# Fitting a Small Helical Binder to an Aromatic, Lysine-Rich Surface

## The site and the starting design

The target is a CspA family cold shock protein from Parvularcula. Proteins of this family typically bind single-stranded nucleic acids, using exposed aromatic rings with positive charges around them. That surface poses a chemical problem for a protein binder: it must cover greasy rings that sit among lysines, and a few acidic groups lie close by. Every structure and every outcome described here is computed, and none has been measured.

Target sequence: MGEGVFAGSDRTGSGDEPREVRGTVKWFDQTKGYGFITPDDGGSDIMIHSSCLRSSGVENPEEGDAITCEAIRRDKGLQATKILNLTCSEKRPVPSQIPPRDLPDGPLTTVTVKWFSRAKGYGFLQEEGSSEDIFVHMETVRAGGFSELETGQRLDASLVRGPKGWMAKAVAPHRAH

Starting binder sequence: PEKLSPSEFMAMMDFMYYMRYMYYEARRRGGSRRELRYYRRQIRFFDRLFDEMERNPDEFFAQ

The predicted pose of the binder on its target:
Amino acid sequence: MGEGVFAGSDRTGSGDEPREVRGTVKWFDQTKGYGFITPDDGGSDIMIHSSCLRSSGVENPEEGDAITCEAIRRDKGLQATKILNLTCSEKRPVPSQIPPRDLPDGPLTTVTVKWFSRAKGYGFLQEEGSSEDIFVHMETVRAGGFSELETGQRLDASLVRGPKGWMAKAVAPHRAH
Amino acid sequence: PEKLSPSEFMAMMDFMYYMRYMYYEARRRGGSRRELRYYRRQIRFFDRLFDEMERNPDEFFAQ
């Protein structure tokens, strides 16, 4: 419940009081026995040493793993002293009904933008003649060459059927037929 | 348009799980750093979004 309580830009005095930091493993070099965490709030990177992993019962952090740690300031910067949680986001329960990884993209279908919020980073499309909502994420929009979408705008989209709804895998400018 | 309907929320959840599935598959098959970064950014976005929804549900859900 306290995600973001730590700003990650903690500049408190060195060595005495560990602070809890949430972040993502930036990289970990098993040969050298250390790596870094990128804090979620954009603060300074936090060093992890293999001794800290071992004492915390954690193995093999990989780039992209979600990590929560206690960190203190040392001469060389922030250093993790204890790993409280290490999980890859992929370890969250994956529904047995998720789309197969090789499900082919359907042909491009004409859709209209139901609404899109640039501030929230997502929105929804609808296929003509259907009331079913189609999720679209900002990254998909950018990959299609758009910086934003407007309500009512026509697009061509490649759709994938999920267990509970539709999602846009790709979008492109509408071509008149 | 500004708040999630039940069907919109379910479609969003499907996309989030699809991104997690794709990330896991890419890690298993040794996908490129660029590909993994793409999926990781999407997953991180959803993690922050769900935290915001828990803190401020009225901003996200129709009542």
């Amino acid at each position: 419940m306290g995600e973001g309580v730590f700003a990650g830009s903690d500049r408190t005095g060195s060595g005495d009081e560990p602070r809890e930091v949430r972040g993502t493993v930036k990289w970990f070099d098993q040969t050298k026995g250390y790596g870094f965490i990128t804090p979620d709030d954009g603060g300074s990177d936090i060093m992890i040493h293999s001794s800290c992993l071992r004492s915390s019962g954690v193995e093999n952090p990989e780039e992209g793993d979600a990590i929560t740690c206690e960190a203190i300031r040392r001469d060389k910067g922030l250093q993790a002293t204890k790993i409280l949680n290490l999980t890859c986001s992929e370890k969250r329960p994956v529904p047995s009904q998720i789309p197969p990884r090789d499900l082919p993209d359907g042909p491009l279908t004409t859709v209209t933008v139901k609404w899109f919020s640039r501030a929230k980073g997502y929105g929804f499309l609808q296929e003509e003649g259907s009331s079913e909502d189609i999720f679209v994420h900002m990254e998909t929009v950018r990959a299609g060459g758009f910086s934003e979408l407007e309500t009512g705008q026509r697009l061509d989209a490649s759709l994938v059927r999920g267990p509970k709804g539709w999602m846009a895998k790709a979008v492109a400018p509408h071509r008149a037929h | 348009p500004e708040k999630l309907s039940p069907s919109e929320f379910m479609a969003m959840m499907d996309f989030m799980y699809y991104m997690r599935y794709m990330y896991y598959e890419a890690r298993r098959r040794g996908g490129s750093r660029r590909e993994l970064r793409y999926y990781r950014r999407q997953i991180r976005f959803f993690d922050r979004l769900f935290d915001e929804m828990e803190r401020n549900p009225d901003e996200f859900f129709a009542q």

The binder is a small protein with two helices and a loop at each end. Helix 1 and helix 2 both face the target's aromatic patch, which includes W115, Y122, F124, F135 and H137. K114, K120, K164 and K169 supply positive charge around it, and D133 and E139 supply negative charge. Each step below replaces one or more binder residues in the best design so far.

## Helix 1 and the K114 strand

The first step combines R20Q, R48M and E54K. R20, on helix 1, lies against the target's R92, a neighbor of like charge. R48 and E54, on helix 2, have no lasting contact with the target. Together the three changes are predicted to be neutral for binding, so the starting design stays in place. The pose moves a little, and Q20 only grazes the target's P95. Removing one unfavorable charge pair at the edge probably matters little when so little else is touched there.

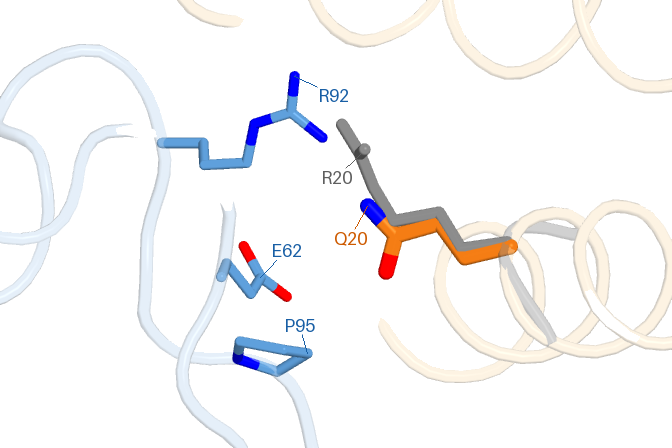
Close-up of R20Q near the target's R92 and P95, with the old side chain in gray, the new one in orange and the target's residues in blue. These views use one predicted model apiece and draw its polar contacts as dashes; the discussion ignores those that don't recur across predictions.

The next step is E8M, near the start of helix 1. E8 forms a salt bridge with the target's K114, hydrogen-bonds to W115, and rests against W115 and F124. It also sits close to D133, which shares its negative charge. Against the best design so far, E8M is predicted to leave a better binder, and it is carried forward. M8 covers K114, W115, F124 and D133, while the nearby S7 loses its hydrogen bond to D133. A likely reason is that an uncharged, greasy side chain suits the rings and ends the repulsion with D133, which would outweigh the lost salt bridge.

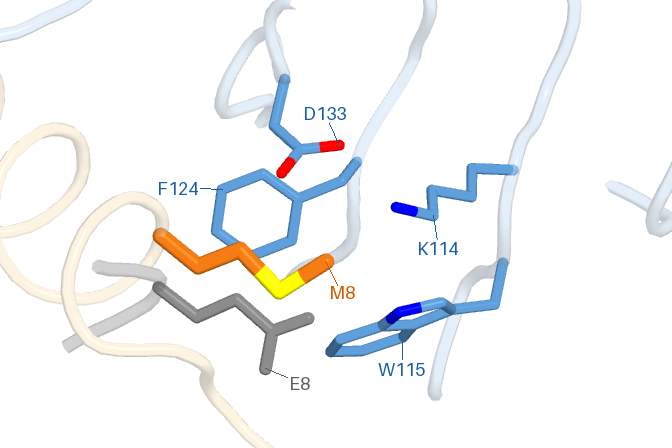
Close-up of E8M beside the target's K114, W115, F124 and D133.

E2H changes the loop ahead of helix 1, where E2 lies against the target's W115. Its predicted binding outlook is neutral, and E2 is retained. H2 still lies against W115, and its backbone now hydrogen-bonds to K120. The main contact survives the replacement, which may be why little changes.

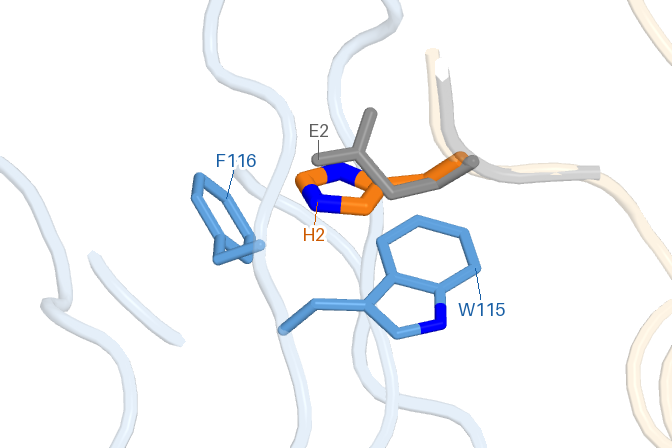
Close-up of E2H with the target's W115 and F116.

## The G162–G165 loop and the F135 patch

This step joins D14Y, Y17R and R34K. D14, on helix 1, lies against the target's G162 and K164, and its side chain hydrogen-bonds to the backbone of K164 and G165. Y17, also on helix 1, just brushes P95, and R34 on helix 2 touches nothing steadily. With these three replacements, predicted binding weakens severely, and none is kept. Y14 leans on P99, G162, P163 and M167, R17 grazes Q97, and K34 remains out of contact. Although other residues gain contacts, the acidic group beside K164 and its hydrogen bonds are gone. That loss is a plausible cause, but the step does not separate it from the other two changes.

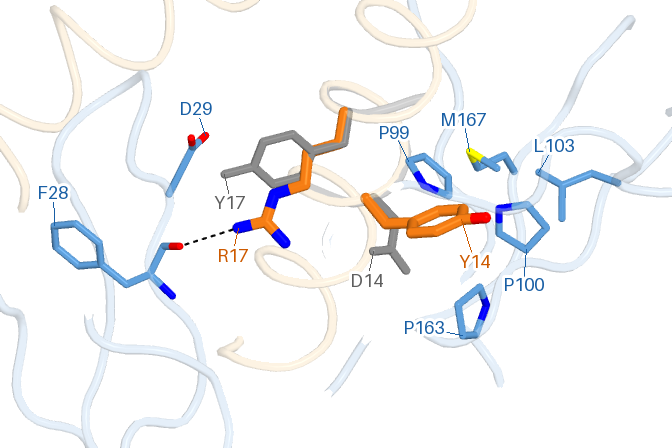
Close-up of D14Y and Y17R, with target residues including P99, P163 and M167.

R27T and F46L come together next. R27, near the end of helix 1, lightly touches the target's L86, while F46, on helix 2, lies against F135. The pair is a variant with a predicted verdict of destabilizing for binding, so both original residues stay. T27 has no steady contact, L46 no longer reaches F135, and the neighboring F45 loses its contact with K120. Losing an aromatic ring beside F135 may be the larger cost, though the two replacements were not tested apart.

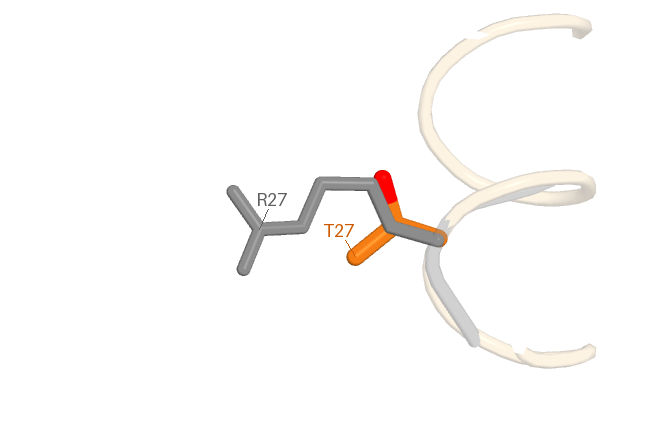
Close-up of R27T, where no target residue is close enough to be drawn.

M8T is now paired with F45S. M8 covers the target's K114, W115, F124 and D133 from helix 1, and F45 sits on helix 2 against K120, G121 and H137. Benchmarked against the best design so far, the paired variant ranks far lower for predicted binding and is dropped. The model no longer settles on a reliable placement, so there are no new contacts to read. Both replacements trade a large greasy side chain for a small polar one, which probably leaves the aromatic surface poorly covered.

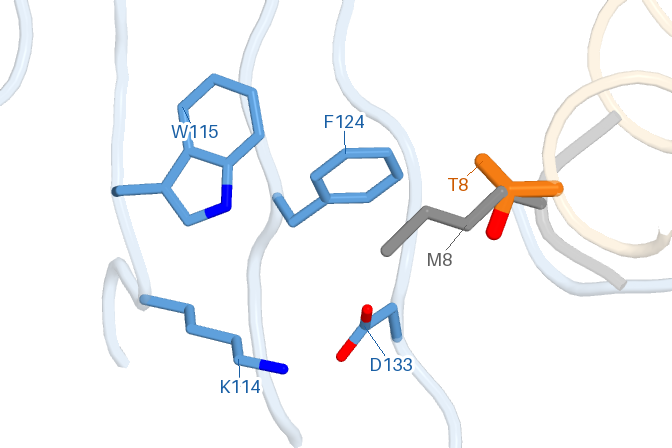
Close-up of M8T beside the target's K114, W115, F124 and D133.

## Helix 2 over H137, and the facing side of helix 1

Here Q42M and F45W change neighboring parts of helix 2. Q42 hydrogen-bonds to the target's H137 and lies against E139, and F45 covers K120, G121 and H137. The two changes together are predicted to help binding greatly, and both are carried forward. M42 now rests on H137 and E139, while W45 covers G121, Y122 and H137. The likely gain is more greasy and aromatic surface around H137, but the step cannot divide the credit between them.

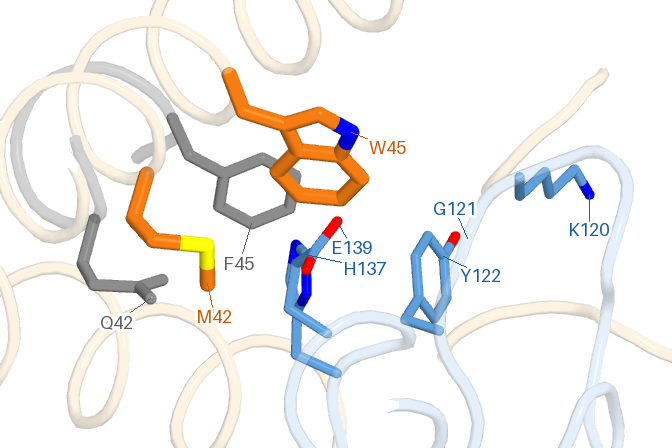
Close-up of F45W and Q42M with the target's K120, G121, Y122, H137 and E139.

The following step contains E2L, F15K and M22G. In the leading loop, E2 touches W115 and S117, hydrogen-bonds to S117, and forms a backbone hydrogen bond to K120. F15, on helix 1, lies against F135, H137 and M167, and M22, further along that helix, rests on R101. Against the best design so far, this combination is predicted to leave a much poorer binder, so it is set aside. No dependable placement emerges. A charged lysine in the greasy pocket around F135 and M167 is a reasonable suspect, but the other two changes could contribute.

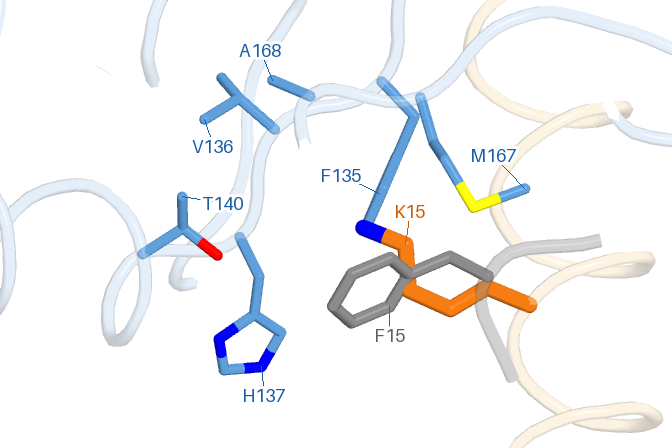
Close-up of F15K with target residues including F135, H137 and M167.

M12L and F15W are both on helix 1. M12 lies against the target's Y122 and F135, and F15 against F135, H137 and M167. The predicted binding outlook for the pair is strongly negative, and neither is kept. L12 moves to F124 and F135. W15 spreads over F135, V160, G162, W166 and M167, among others, and its side chain hydrogen-bonds to the backbone of W166. Meanwhile A11 loses G165 and D14 loses G162. The wider contact of W15 does not explain the poor result, though the shifted pose and lost neighbors may.

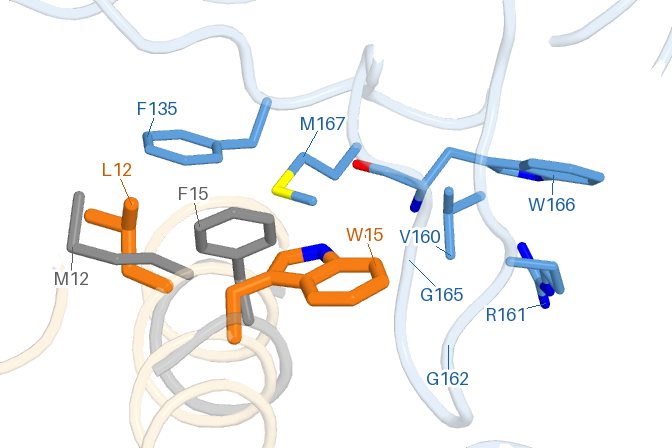
Close-up of F15W and M12L with target residues including F135, G162, W166 and M167.

R20K returns to the outer side of helix 1, where R20 now has no steady contact. With R20K, predicted binding holds steady, and R20 remains. K20 keeps the positive charge and only skims the target's P93, which fits a position that carries little of the interface.

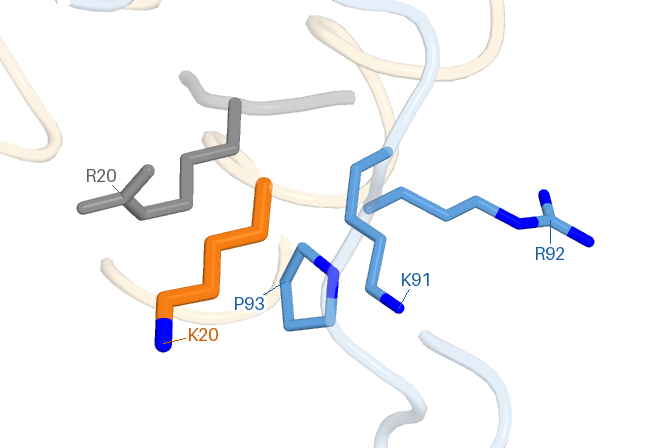
Close-up of R20K near the target's K91, R92 and P93.

## The helix positions around F124 and F135

Y17V, R40V and F46Y arrive together. Y17, on helix 1, has no steady contact, R40 on helix 2 grazes the target's E62, and F46 covers F135 and H137. This variant earns a predicted verdict of strongly destabilizing for binding, and all three replacements are discarded. V17 grazes I98, V40 touches nothing steadily, and Y46 leaves F135 and H137. The pose also shifts, so that F15 loses M167. Adding a polar hydroxyl to the ring at position 46 may disfavor its greasy setting, but the combination hides the cause.

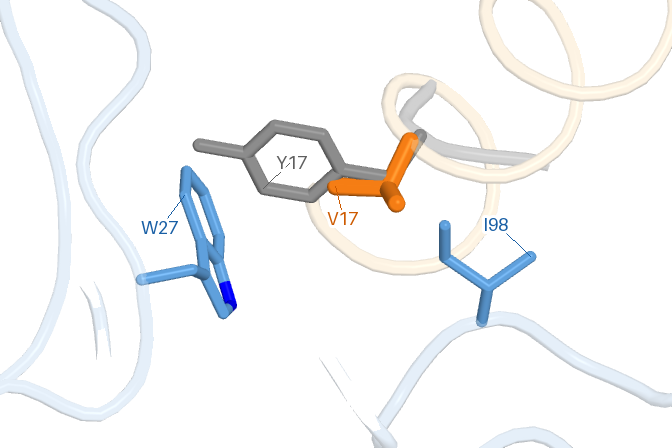
Close-up of Y17V with the target's W27 and I98.

M8L is joined by F60Q. M8 still covers K114, W115, F124 and D133, while F60, in the loop after helix 2, lies against K120. Benchmarked against the best design so far, the pair ranks far lower for predicted binding, and M8 and F60 stay. The model gives no trustworthy placement. Q60 swaps a greasy ring for a polar chain, and L8 is greasy but branched and less flexible than methionine. Either could be responsible.

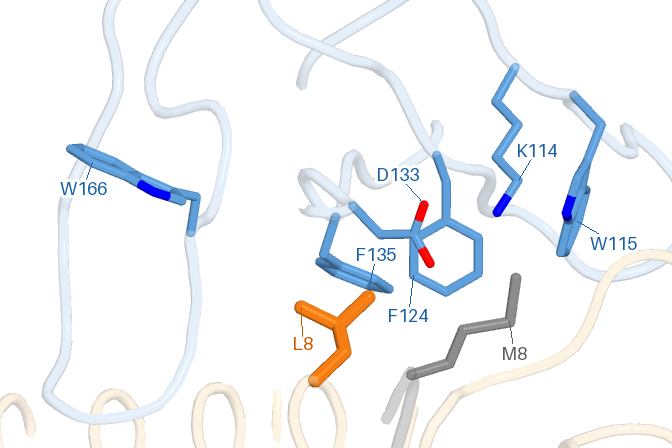
Close-up of M8L with target residues including K114, W115, F124 and D133.

Next, F15W is made alone. F15 lies against the target's F135, H137 and M167. The F15W change is predicted to hurt binding, and F15 is kept. W15 rests on F135, M167, A168 and K169, but its contact with H137 is gone and the pose moves. The bulkier ring probably does not fit well among the present neighbors.

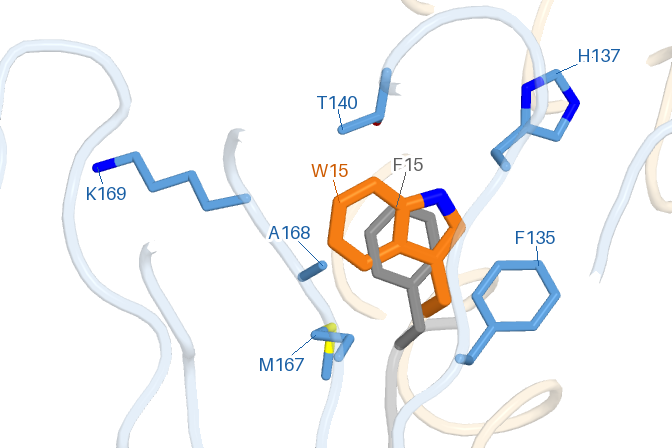
Close-up of F15W with target residues including F135, H137, M167 and K169.

F15I is then paired with L36Y. F15 has the same three partners as before, and L36, on helix 2, has no steady contact. Against the best design so far, the pair is predicted to leave a poorer binder, so neither change is adopted. I15 keeps F135 and M167 but not H137. Y36 lies against the target's N60, and its side chain hydrogen-bonds to that residue's backbone. The loss of an aromatic ring at position 15 may outweigh this new contact, though L36Y clouds the comparison.

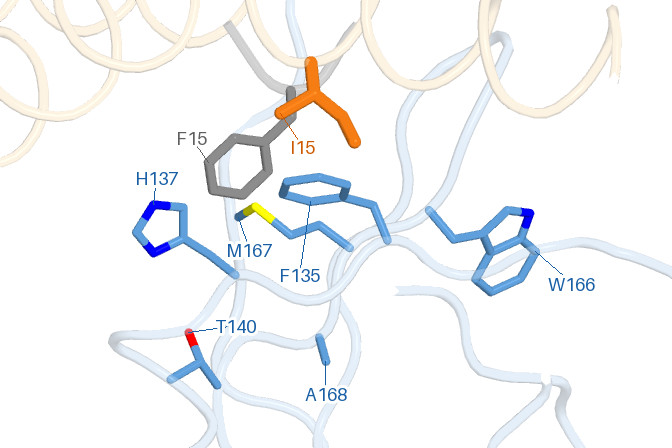
Close-up of F15I with target residues including F135, H137, W166 and M167.

M12L is made alone as well. M12 rests on the target's Y122 and F135. Its predicted binding outlook is negative, and M12 stays. L12 touches the same two residues, so its own contacts do not explain the decline. The pose does shift, and A11 loses G165 while F46 loses H137. The change in side-chain shape may disturb these neighbors.

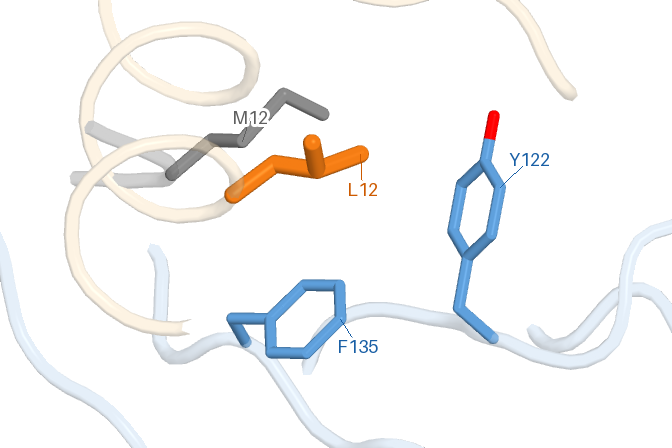
Close-up of M12L with the target's Y122 and F135.

## From K164 to K169, and the E139 edge

M10G, F15W and Y18R all alter helix 1. M10 lies against the target's K164, F15 against F135, H137 and M167, and Y18 against P99 and M167. With the three together, predicted binding improves, and all are carried forward. G10 barely reaches K164. W15 covers F135, H137, M167 and K169, and D14 gains M167. R18 sits near K169, a like charge that would not be expected to help. Since F15W alone fared worse, its value seems to depend on its surroundings, but no step shows which companion matters.

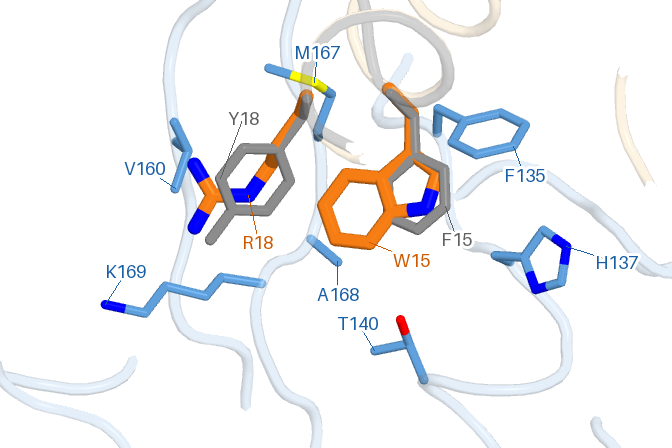
Close-up of F15W and Y18R with target residues including F135, H137, M167 and K169.

R18K comes with R29P. R18, on helix 1, is close to the target's K169, and R29, near the end of that helix, has no steady contact. The pair is a variant with a predicted verdict of destabilizing for binding, so both arginines remain. K18 forms a salt bridge with D102 and P29 lies against E90, yet Y38 loses E139 as the pose shifts. The new contacts do not account for the decline. Proline often disrupts helices, so R29P is a possible cause.

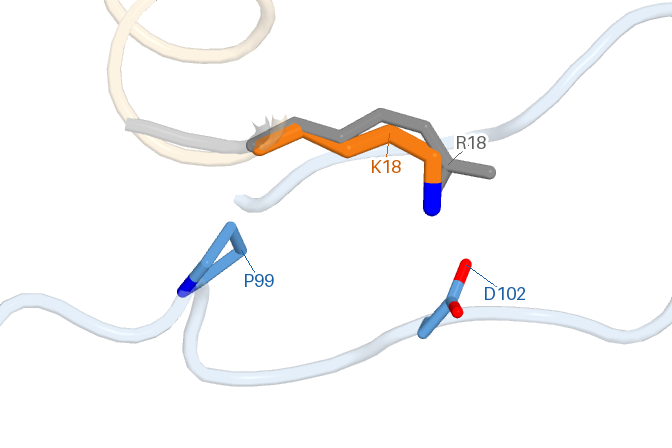
Close-up of R18K with the target's P99 and D102.

R37K and R41Q both fall on helix 2. R37 grazes the target's Q97, and R41 forms a salt bridge with E139. Benchmarked against the best design so far, the pair ranks about equal for predicted binding, and neither is carried forward. K37 grazes S96, and the side chain of Q41 hydrogen-bonds to the backbone of S96. That new bond may offset the lost salt bridge.

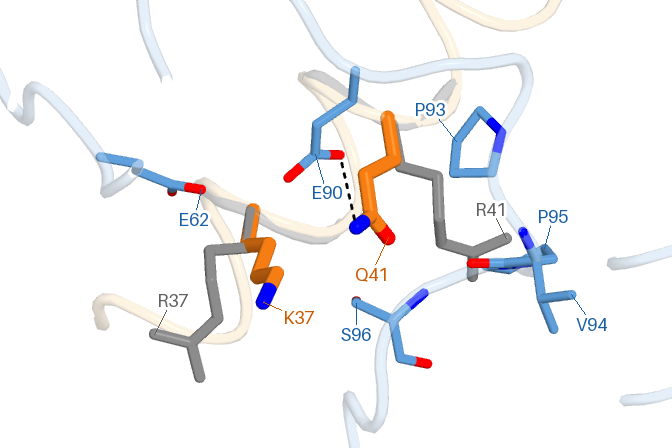
Close-up of R41Q and R37K with target residues including E62, P95 and S96.

The overall best is therefore the design that carries E8M, Q42M, F45W, M10G, F15W and Y18R. It is predicted to bind far better than the starting design.

Final binder sequence: PEKLSPSMFGAMMDWMYRMRYMYYEARRRGGSRRELRYYRRMIRWFDRLFDEMERNPDEFFAQ

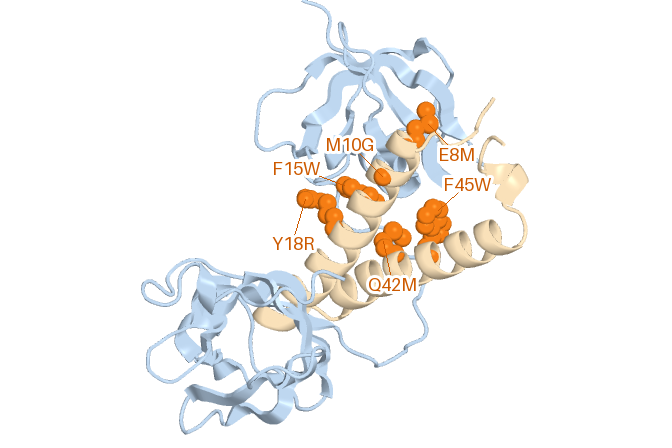
The whole final complex, with the target in pale blue, the binder in pale orange, and the side chains that differ from the start as orange spheres.

## What this target wants from a binder

The predictions favor a greasy, partly aromatic core laid over the target's rings. On helix 1, position 8 favors methionine over glutamate against W115 and F124. Threonine and leucine there appear only in failed combinations, so their own effects are uncertain. Position 12 favors methionine, since leucine alone is predicted to be worse despite similar contacts.

Position 15 favors an aromatic ring against F135, H137 and M167, but its size must suit the surroundings: tryptophan is predicted to hurt alone and appears in a better design only alongside M10G and Y18R. Lysine and isoleucine both sit in poorer combinations. On helix 2, methionine at 42 and tryptophan at 45 are favored as a pair around H137, and phenylalanine at 46 looks worth keeping, because leucine and tyrosine there occur only in weaker variants.

Charge has a narrower role. Keeping aspartate at 14, beside K164 and G165, is sensible, though its replacement was never tested alone. The edge is more forgiving: position 20 tolerates glutamine or lysine, position 2 accepts histidine, and the salt bridge from R41 to E139 seems replaceable. What to avoid, as far as these predictions show, is small polar or charged side chains over the aromatic patch, and the assumption that a larger ring or an extra contact must help.